# A minibinder against Bartonella tribocorum BT_0257

The target, nucleoid-associated protein BT_0257: MREMMSMMKKAKEMQERMQKIQEEMANLQATGTAGGDLVSITLNGKNIITAIQIDPSLLKPEEAEILEDLIMAAYNEARAKIDNALEEKTKSMTAGLPLPSGFKLPF

The starting 72-residue minibinder: SPIVLEAQDFSREAERRLLERARRRAARRGGSDDDTRRALSRMLVDALVRGDKEEALLAFVVLIEHAERVAQ

Folding the sequences together gives this model.
């Protein structure tokens, strides 16, 4: 009885801590840029694009391919930055949790 | 000064309709994933030139989602 209650308490504490981690991760933001500052893209921790800035010099039909290349480069940089920030946050917030081998975090 | 697009939620129906338009344009050139990507990029630029920020943002979102699907 005491051991079952102790395990149930630990499970609830872990669930609460995981929820807090997910909330803090959703608020993370990162910005990628390409072409100097011609294109910048901001992502949040849910990988939602929250802002895009595009230099007006790229608003020509003949620049569509270069604009696409810059968009993808800026997005990939923003994505790499947000992935790194999430990884660092996860390590910091899960330090000391008794996670079983093979346990997958929900983020 | 730069053009700023602020994110908004789009319905999955709106995204599917724009992707379908891009795929129809791509079919005239062979219909590859690269042709679809190029069509989406041109739709994005056209919308920006017209000042249609909502369609520009929608095209941008669909372009990114298309590129990620292709990379899988």
């Amino acid at each position: 009885m005491r051991e079952m209650m102790s395990m149930m308490k630990k499970a609830k504490e872990m669930q609460e801590r995981m929820q807090k981690i997910q909330e803090e991760m959703a608020n993370l933001q990162a910005t990628g840029t390409a072409g100097g500052d011609l294109v910048s893209i901001t992502l949040n921790g849910k990988n939602i694009i929250t802002a895009i800035q595009i230099d007006p010099s790229l608003l020509k039909p003949e620049e569509a391919e270069i604009l696409e290349d810059l968009i993808m480069a800026a997005y990939n940089e923003a994505r790499a930055k947000i992935d790194n920030a999430l990884e660092e946050k996860t390590k910091s917030m899960t330090a000391g949790l008794p996670l079983p081998s093979g346990f997958k975090l929900p983020f | 000064s730069p053009i700023v697009l602020e994110a908004q939620d789009f319905s999955r129906e709106a995204e599917r309709r724009l992707l379908e338009r891009a795929r129809r344009r791509a079919a005239r050139r062979g219909g590859s994933d690269d042709d679809t990507r190029r069509a989406l990029s041109r739709m994005l630029v056209d919308a920006l030139v017209r000042g249609d920020k909502e369609e520009a943002l929608l095209a941008f979102v669909v372009l990114i989602e298309h590129a990620e699907r292709v990379a899988q």

The site combines a target strand, Thr50 to Ile54, with nearby loops and a helix bearing Glu68, Met72 and Tyr75. The binder pairs its own strand with the target's and sets its second and third helices alongside. All structures and binding effects here are computed predictions, not measurements. Each step edits the running best, initially the starting design.

## The second helix and the paired strands

What happens to binding in the p.Arg38Leu variant? It likely drops sharply. Arg38, in the binder's second helix, only grazes target Glu65, yet the leucine variant cannot be placed reliably. That contact hardly explains the loss, though the positive charge may complement the acidic target helix.

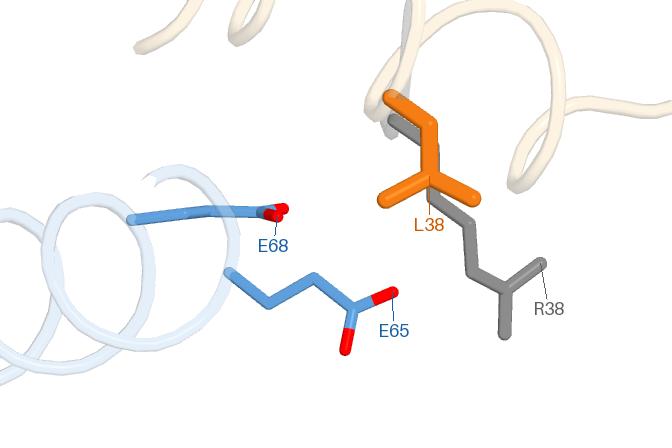
The p.Arg38Leu edit near target Glu65 and Glu68, with the old side chain gray, the new one orange and target residues blue. Here and below, any dashes link polar atoms that lie close in one sampled model; the description keeps to bonds found in a majority of the models.

What's the binding outcome of p.Leu5Pro? A large predicted reduction. Leu5, in the binder's strand, lies against target Ile52 and shares a backbone hydrogen bond with it. With proline, no dependable complex emerges, plausibly because proline lacks an amide hydrogen and suits strand pairing poorly.

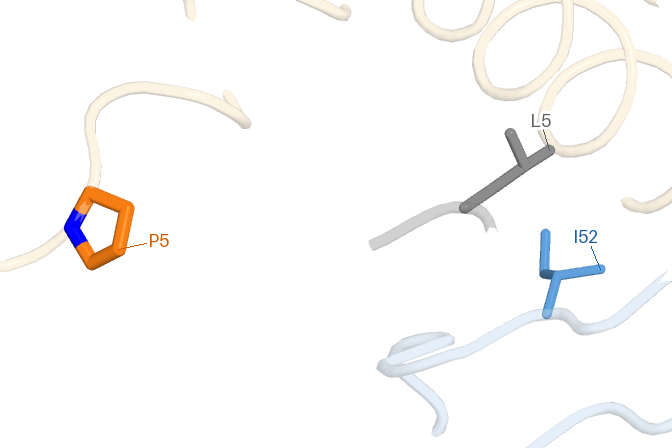
The p.Leu5Pro variant laid onto the earlier pose, beside target Ile52.

Would p.Ile3Trp disrupt binding to the target? Yes, predicted binding falls. Binder Ile3 pairs with the backbone of target Ile54 and rests on Leu59, whereas the variant's placement is uncertain. The broad indole may be too bulky for this end of the strand.

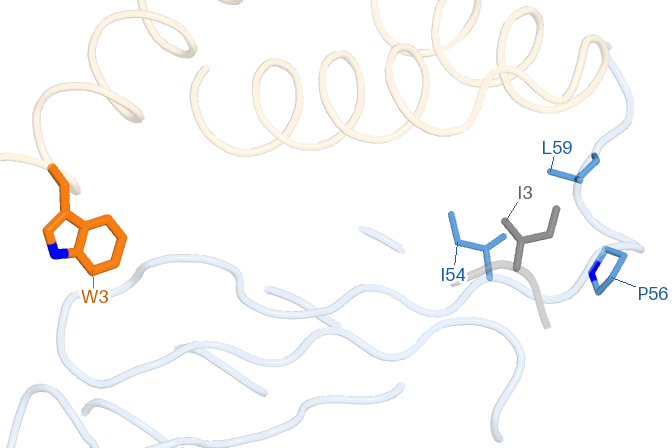
The p.Ile3Trp variant on the earlier pose, with target Ile54, Pro56 and Leu59.

Could p.Glu6Tyr weaken the interaction? Unlikely; it should stay similar. Binder Glu6 skims target Thr50, while tyrosine leans on Ala51. The added contact brings no evident benefit, and the edit is left behind.

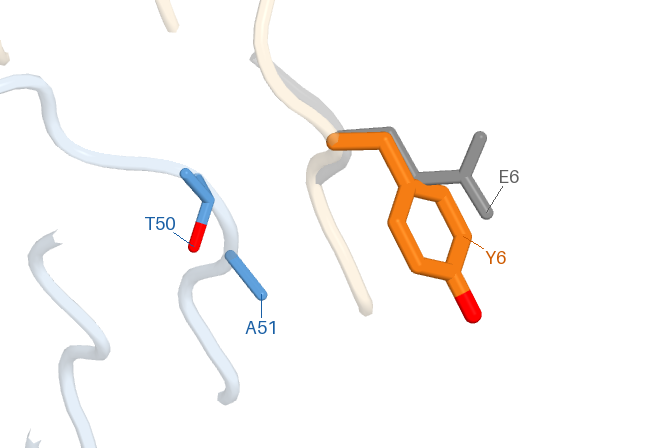
The p.Glu6Tyr edit beside target Thr50 and Ala51.

Would ordering p.Ile3Arg give a better binder? No, a worse one is predicted. Isoleucine's contacts with target Ile54 and Leu59 give way to an unresolved arrangement. Together with the tryptophan result, this suggests that binder position 3 prefers a compact hydrophobic side chain.

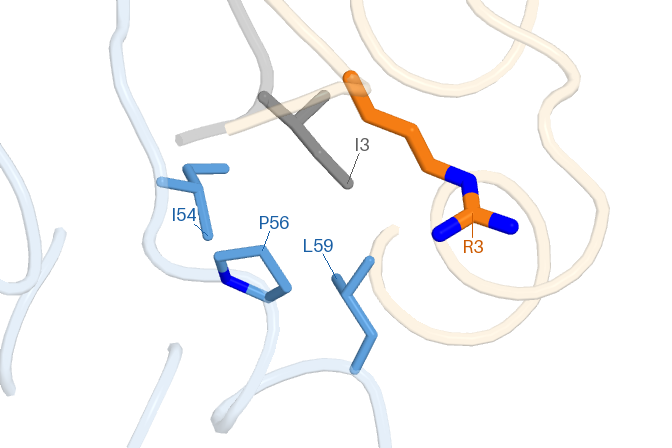
The p.Ile3Arg variant on the earlier pose, with target Ile54, Pro56 and Leu59.

What happens to binding with p.Ala7His? It likely stays put. Ala7, in the loop after the binder's strand, touches target Thr50. Histidine touches both Ile48 and Thr50, hydrogen bonds to the Ile49 backbone, and pairs its own backbone with Thr50. These additions yield no clear gain, so alanine stays.

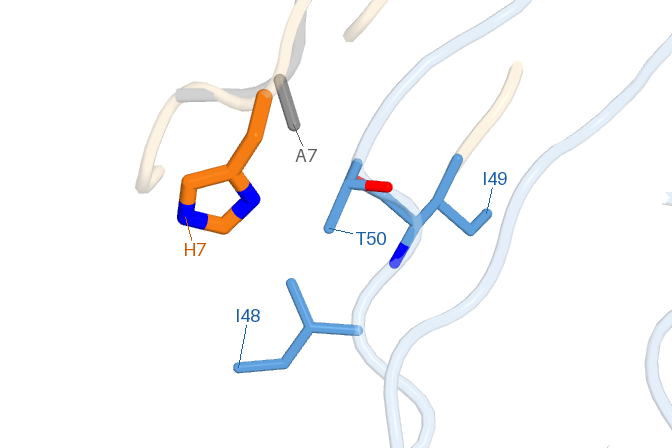
The p.Ala7His edit with target Ile48, Ile49 and Thr50.

## Across the hydrophobic face

How does binding fare with p.Ile64Tyr? A large reduction is predicted. Ile64, in the binder's third helix, nestles against target Met72 and Tyr75. The tyrosine variant has no trustworthy placement, perhaps because its long, rigid side chain cannot fit between the helices.

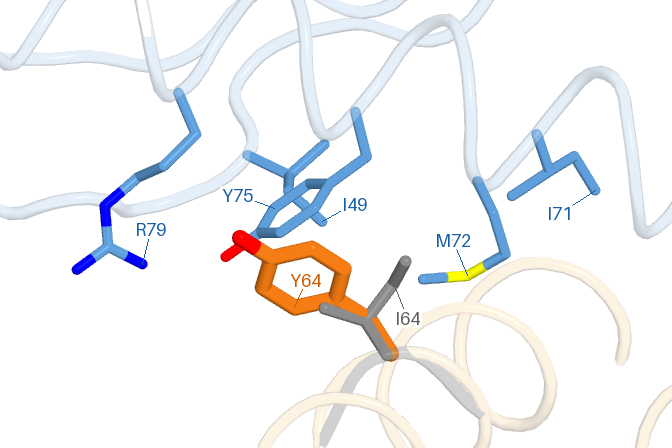
The p.Ile64Tyr variant on the earlier pose, with target Ile49, Ile71, Met72, Tyr75 and Arg79.

Would p.Leu5Tyr disrupt binding? Yes, it is expected to suffer. Leucine both bonds to and rests against target Ile52, while tyrosine leaves the binding geometry in doubt. Unlike proline, tyrosine can pair its backbone normally, so side-chain fit probably matters here too.

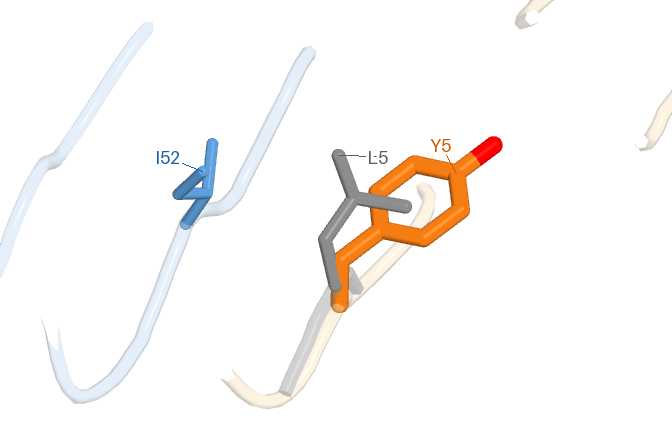
The p.Leu5Tyr edit beside target Ile52.

Could p.Val49Glu weaken the interaction? Yes, it likely does. Val49, in the binder's second helix, meets target Leu59, and the glutamate variant finds no convincing fit. A carboxylate is presumably costly to shield from water beside this nonpolar loop residue.

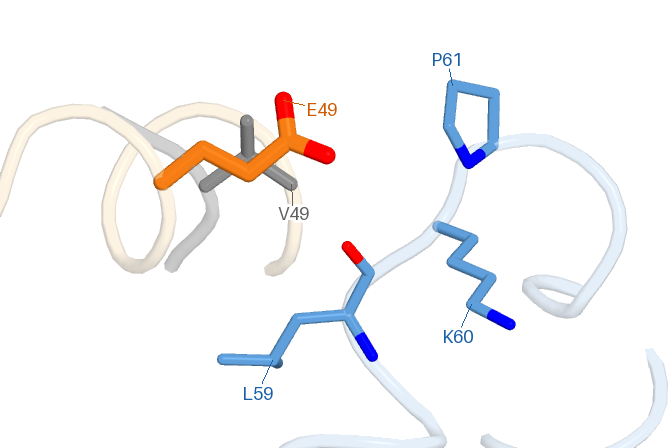
The p.Val49Glu edit with target Leu59, Lys60 and Pro61.

Would choosing p.Ala7Ile improve on the running best? No, it is modelled as a worse binder. Alanine sits against target Thr50, but isoleucine's contacts cannot be assigned with confidence. Since histidine is tolerated, branching close to the backbone is a likelier problem than size alone.

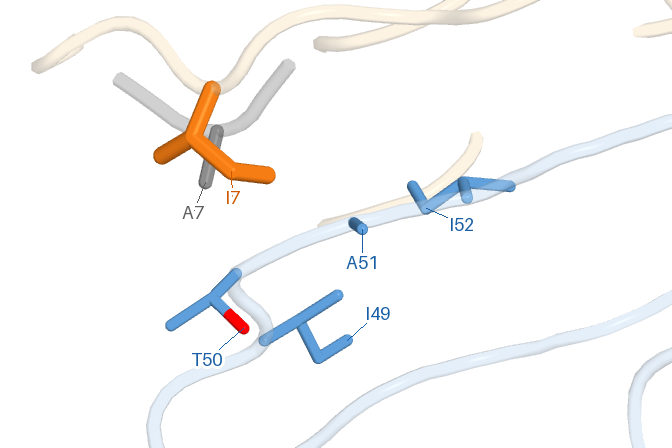
The p.Ala7Ile edit with target Ile49 through Ile52.

What happens to binding in the p.Phe60Asp variant? It likely falls steeply. Phe60, in the binder's third helix, reaches target Ile41, Ile49, Ile52 and Ile71. Aspartate yields no credible complex, probably because it brings a negative charge to a hydrophobic cluster.

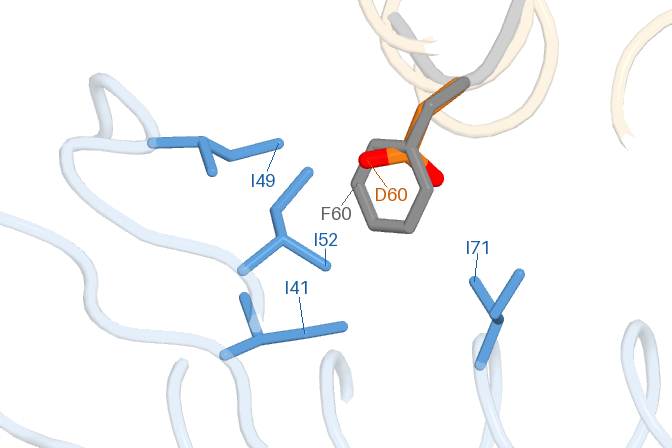
The p.Phe60Asp variant on the earlier pose, with target Ile41, Ile49, Ile52 and Ile71.

What's the binding outcome of p.Leu57Phe? A large predicted improvement, making this the running best. Leu57, in the binder's third helix, scarcely reaches target Ile52, whereas phenylalanine covers Ile49 and Ile52, apparently filling underused hydrophobic space.

Other contacts shift too. Binder Ile3 gains target Pro56, binder Val45 trades target Ala64 for Leu59, binder Val49 loses target Leu59, and binder Phe60 trades target Ile49 for Ile54.

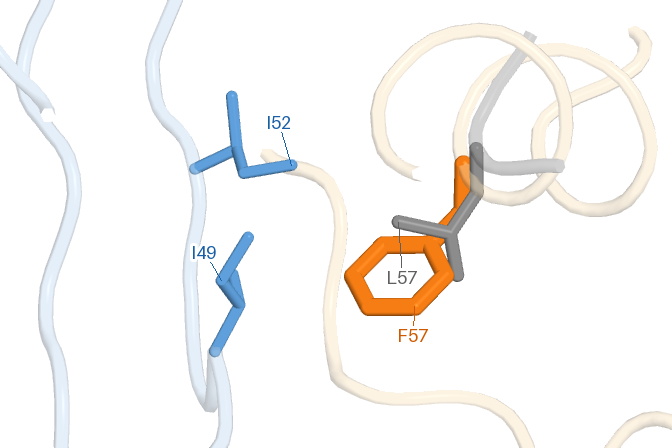
The p.Leu57Phe edit with target Ile49 and Ile52.

## Along the third helix

Would p.Val61Ser disrupt binding? Yes, severely in the prediction, so valine stays. Binder Val61 only brushes target Ile49, and serine holds no consistent contact, while binder Val45 returns from target Leu59 to Ala64. These changes do not explain so large a loss; valine may support the binder's own fold.

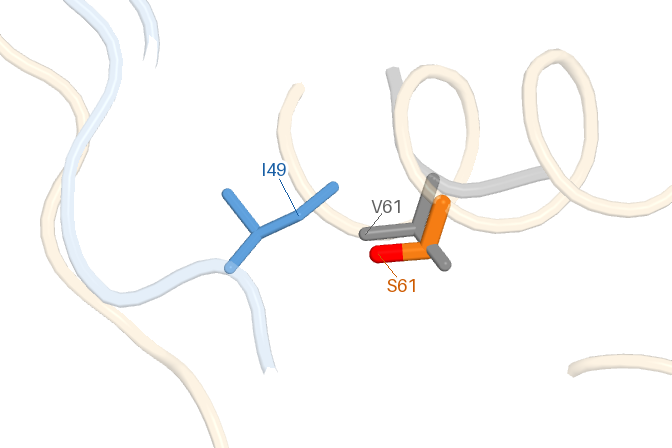
The p.Val61Ser edit beside target Ile49.

Could p.Ala67Arg weaken the interaction? Unlikely; it should strengthen it, and the edit joins Phe57 in the running best. Binder Ala67 touches target Met72. Arginine keeps that contact and adds salt bridges to target Glu68 and Asp69, so it seems to suit a spot where nonpolar surface borders acidic residues.

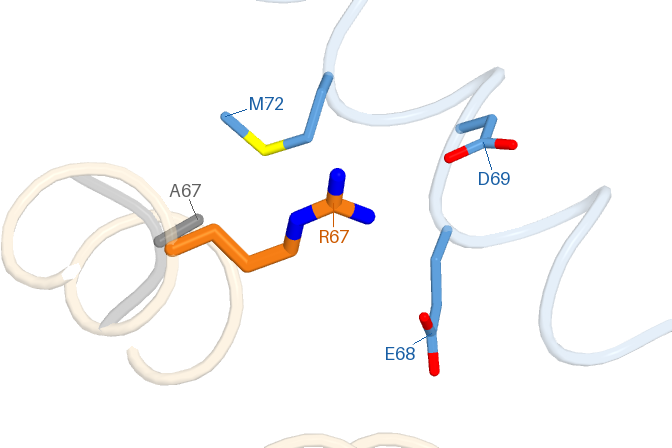
The p.Ala67Arg edit with target Glu68, Asp69 and Met72.

Would ordering p.Phe60Ala give a better binder? Yes, a better one is predicted, and the edit carries forward. Binder Phe60 by now contacts target Ile41, Ile52, Ile54 and Ile71. Alanine merely grazes Ile52, while binder Leu44 gains target Leu67.

The lost contacts do not explain the improvement. With Phe57 a turn away, removing a second ring may relieve crowding without introducing aspartate's charge, although alanine is untested without Phe57.

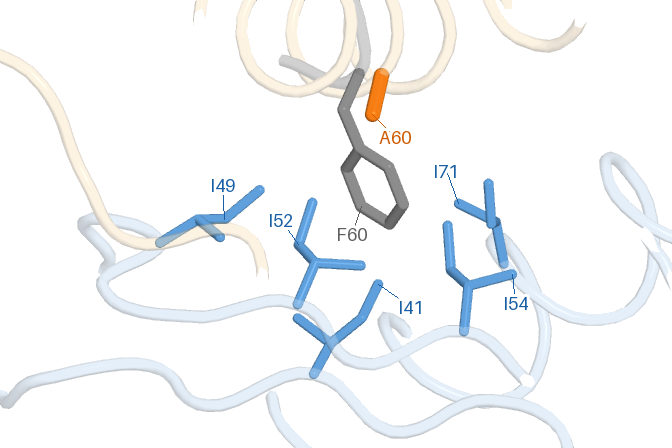
The p.Phe60Ala edit with target Ile41, Ile49, Ile52, Ile54 and Ile71.

## Around the target strand

What happens to binding when p.Leu5Pro is made in this running best? It likely plunges. Leucine's backbone bond and side-chain contact with target Ile52 vanish, and proline makes no lasting contact. Binder Ala7 also loses a backbone bond to target Thr50, though binder Phe57 gains target Ala51. The revised helix apparently cannot compensate for broken strand pairing, and leucine stays.

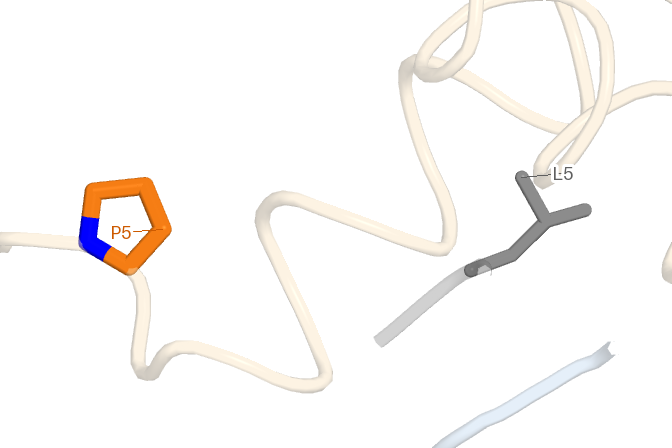
The p.Leu5Pro edit, with the old binder laid onto the new pose.

What's the binding outcome of p.Pro2Leu? No meaningful shift is predicted, so proline stays. Pro2, in the loop before the binder's strand, lightly touches target Gln53, Ile54 and Pro56. Leucine settles against Gln53 and Asp55, and binder Glu68 gains a hydrogen bond to target Tyr75. Leucine's polar partners may offer it little reward.

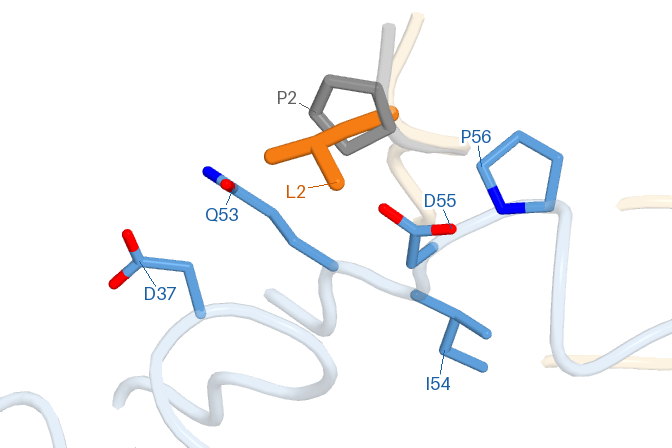
The p.Pro2Leu edit with target Asp37 and Gln53 through Pro56.

Would p.Phe57Trp disrupt binding? No, predicted binding looks undisturbed, but no better, and phenylalanine stays. Tryptophan retains the contacts with target Ile49 and Ile52 and extends to Thr50 and Ala51. The smaller ring may already cover the surface that matters.

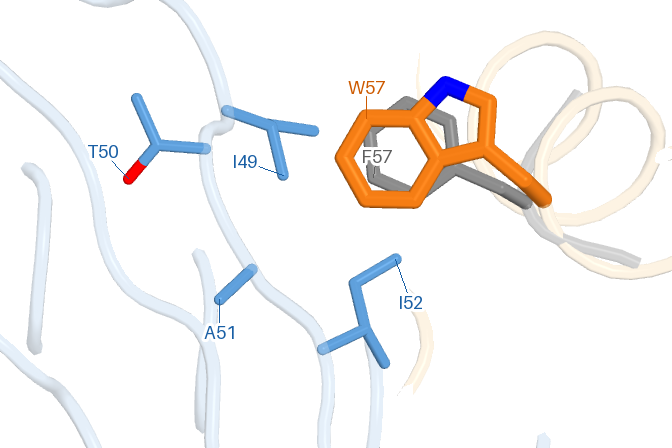
The p.Phe57Trp edit with target Ile49 through Ile52.

## The whole interface

The best design carries p.Leu57Phe, p.Phe60Ala and p.Ala67Arg. It has a confidently modelled interface and is predicted to bind far better than the start.

Its sequence: SPIVLEAQDFSREAERRLLERARRRAARRGGSDDDTRRALSRMLVDALVRGDKEEAFLAAVVLIEHRERVAQ

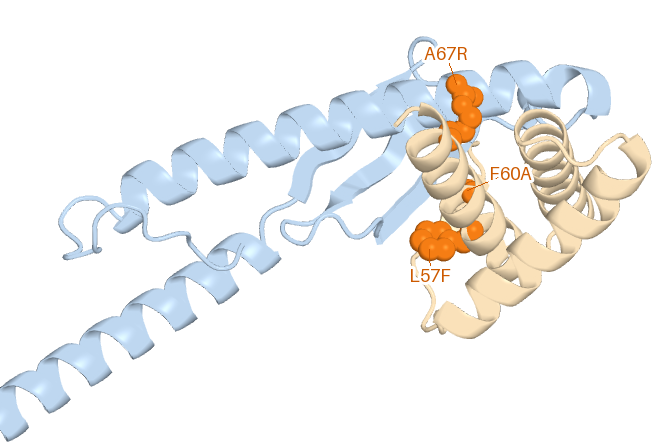
The final complex, with the target pale blue, the binder pale orange and side chains that differ from the start as orange spheres.

The predictions favor a binder strand and adjoining loop that pair with the backbone of target Ile54, Ile52 and Thr50, through binder Ile3, Leu5 and Ala7. Beside them, they favor an aromatic ring at binder position 57 over target Ile49 and Ile52, accompanied by a small alanine at 60 and valine at 61. Aliphatic side chains suit binder position 64, against target Ile71, Met72 and Tyr75, and binder position 49, against target Leu59. Arginines suit the acidic target helix: binder Arg37 and Arg67 form salt bridges there, and Arg38 appears important despite little direct contact.

The predictions disfavor proline or tyrosine at binder position 5, tryptophan or arginine at 3, isoleucine at 7, leucine at 38, serine at 61, tyrosine at 64, and negative charge facing hydrophobic surface at 49 or 60. Extra contacts at positions 2, 6 and 7 bring no clear predicted gain, so this target appears to reward well-fitted side chains and complementary charge more than added contact alone.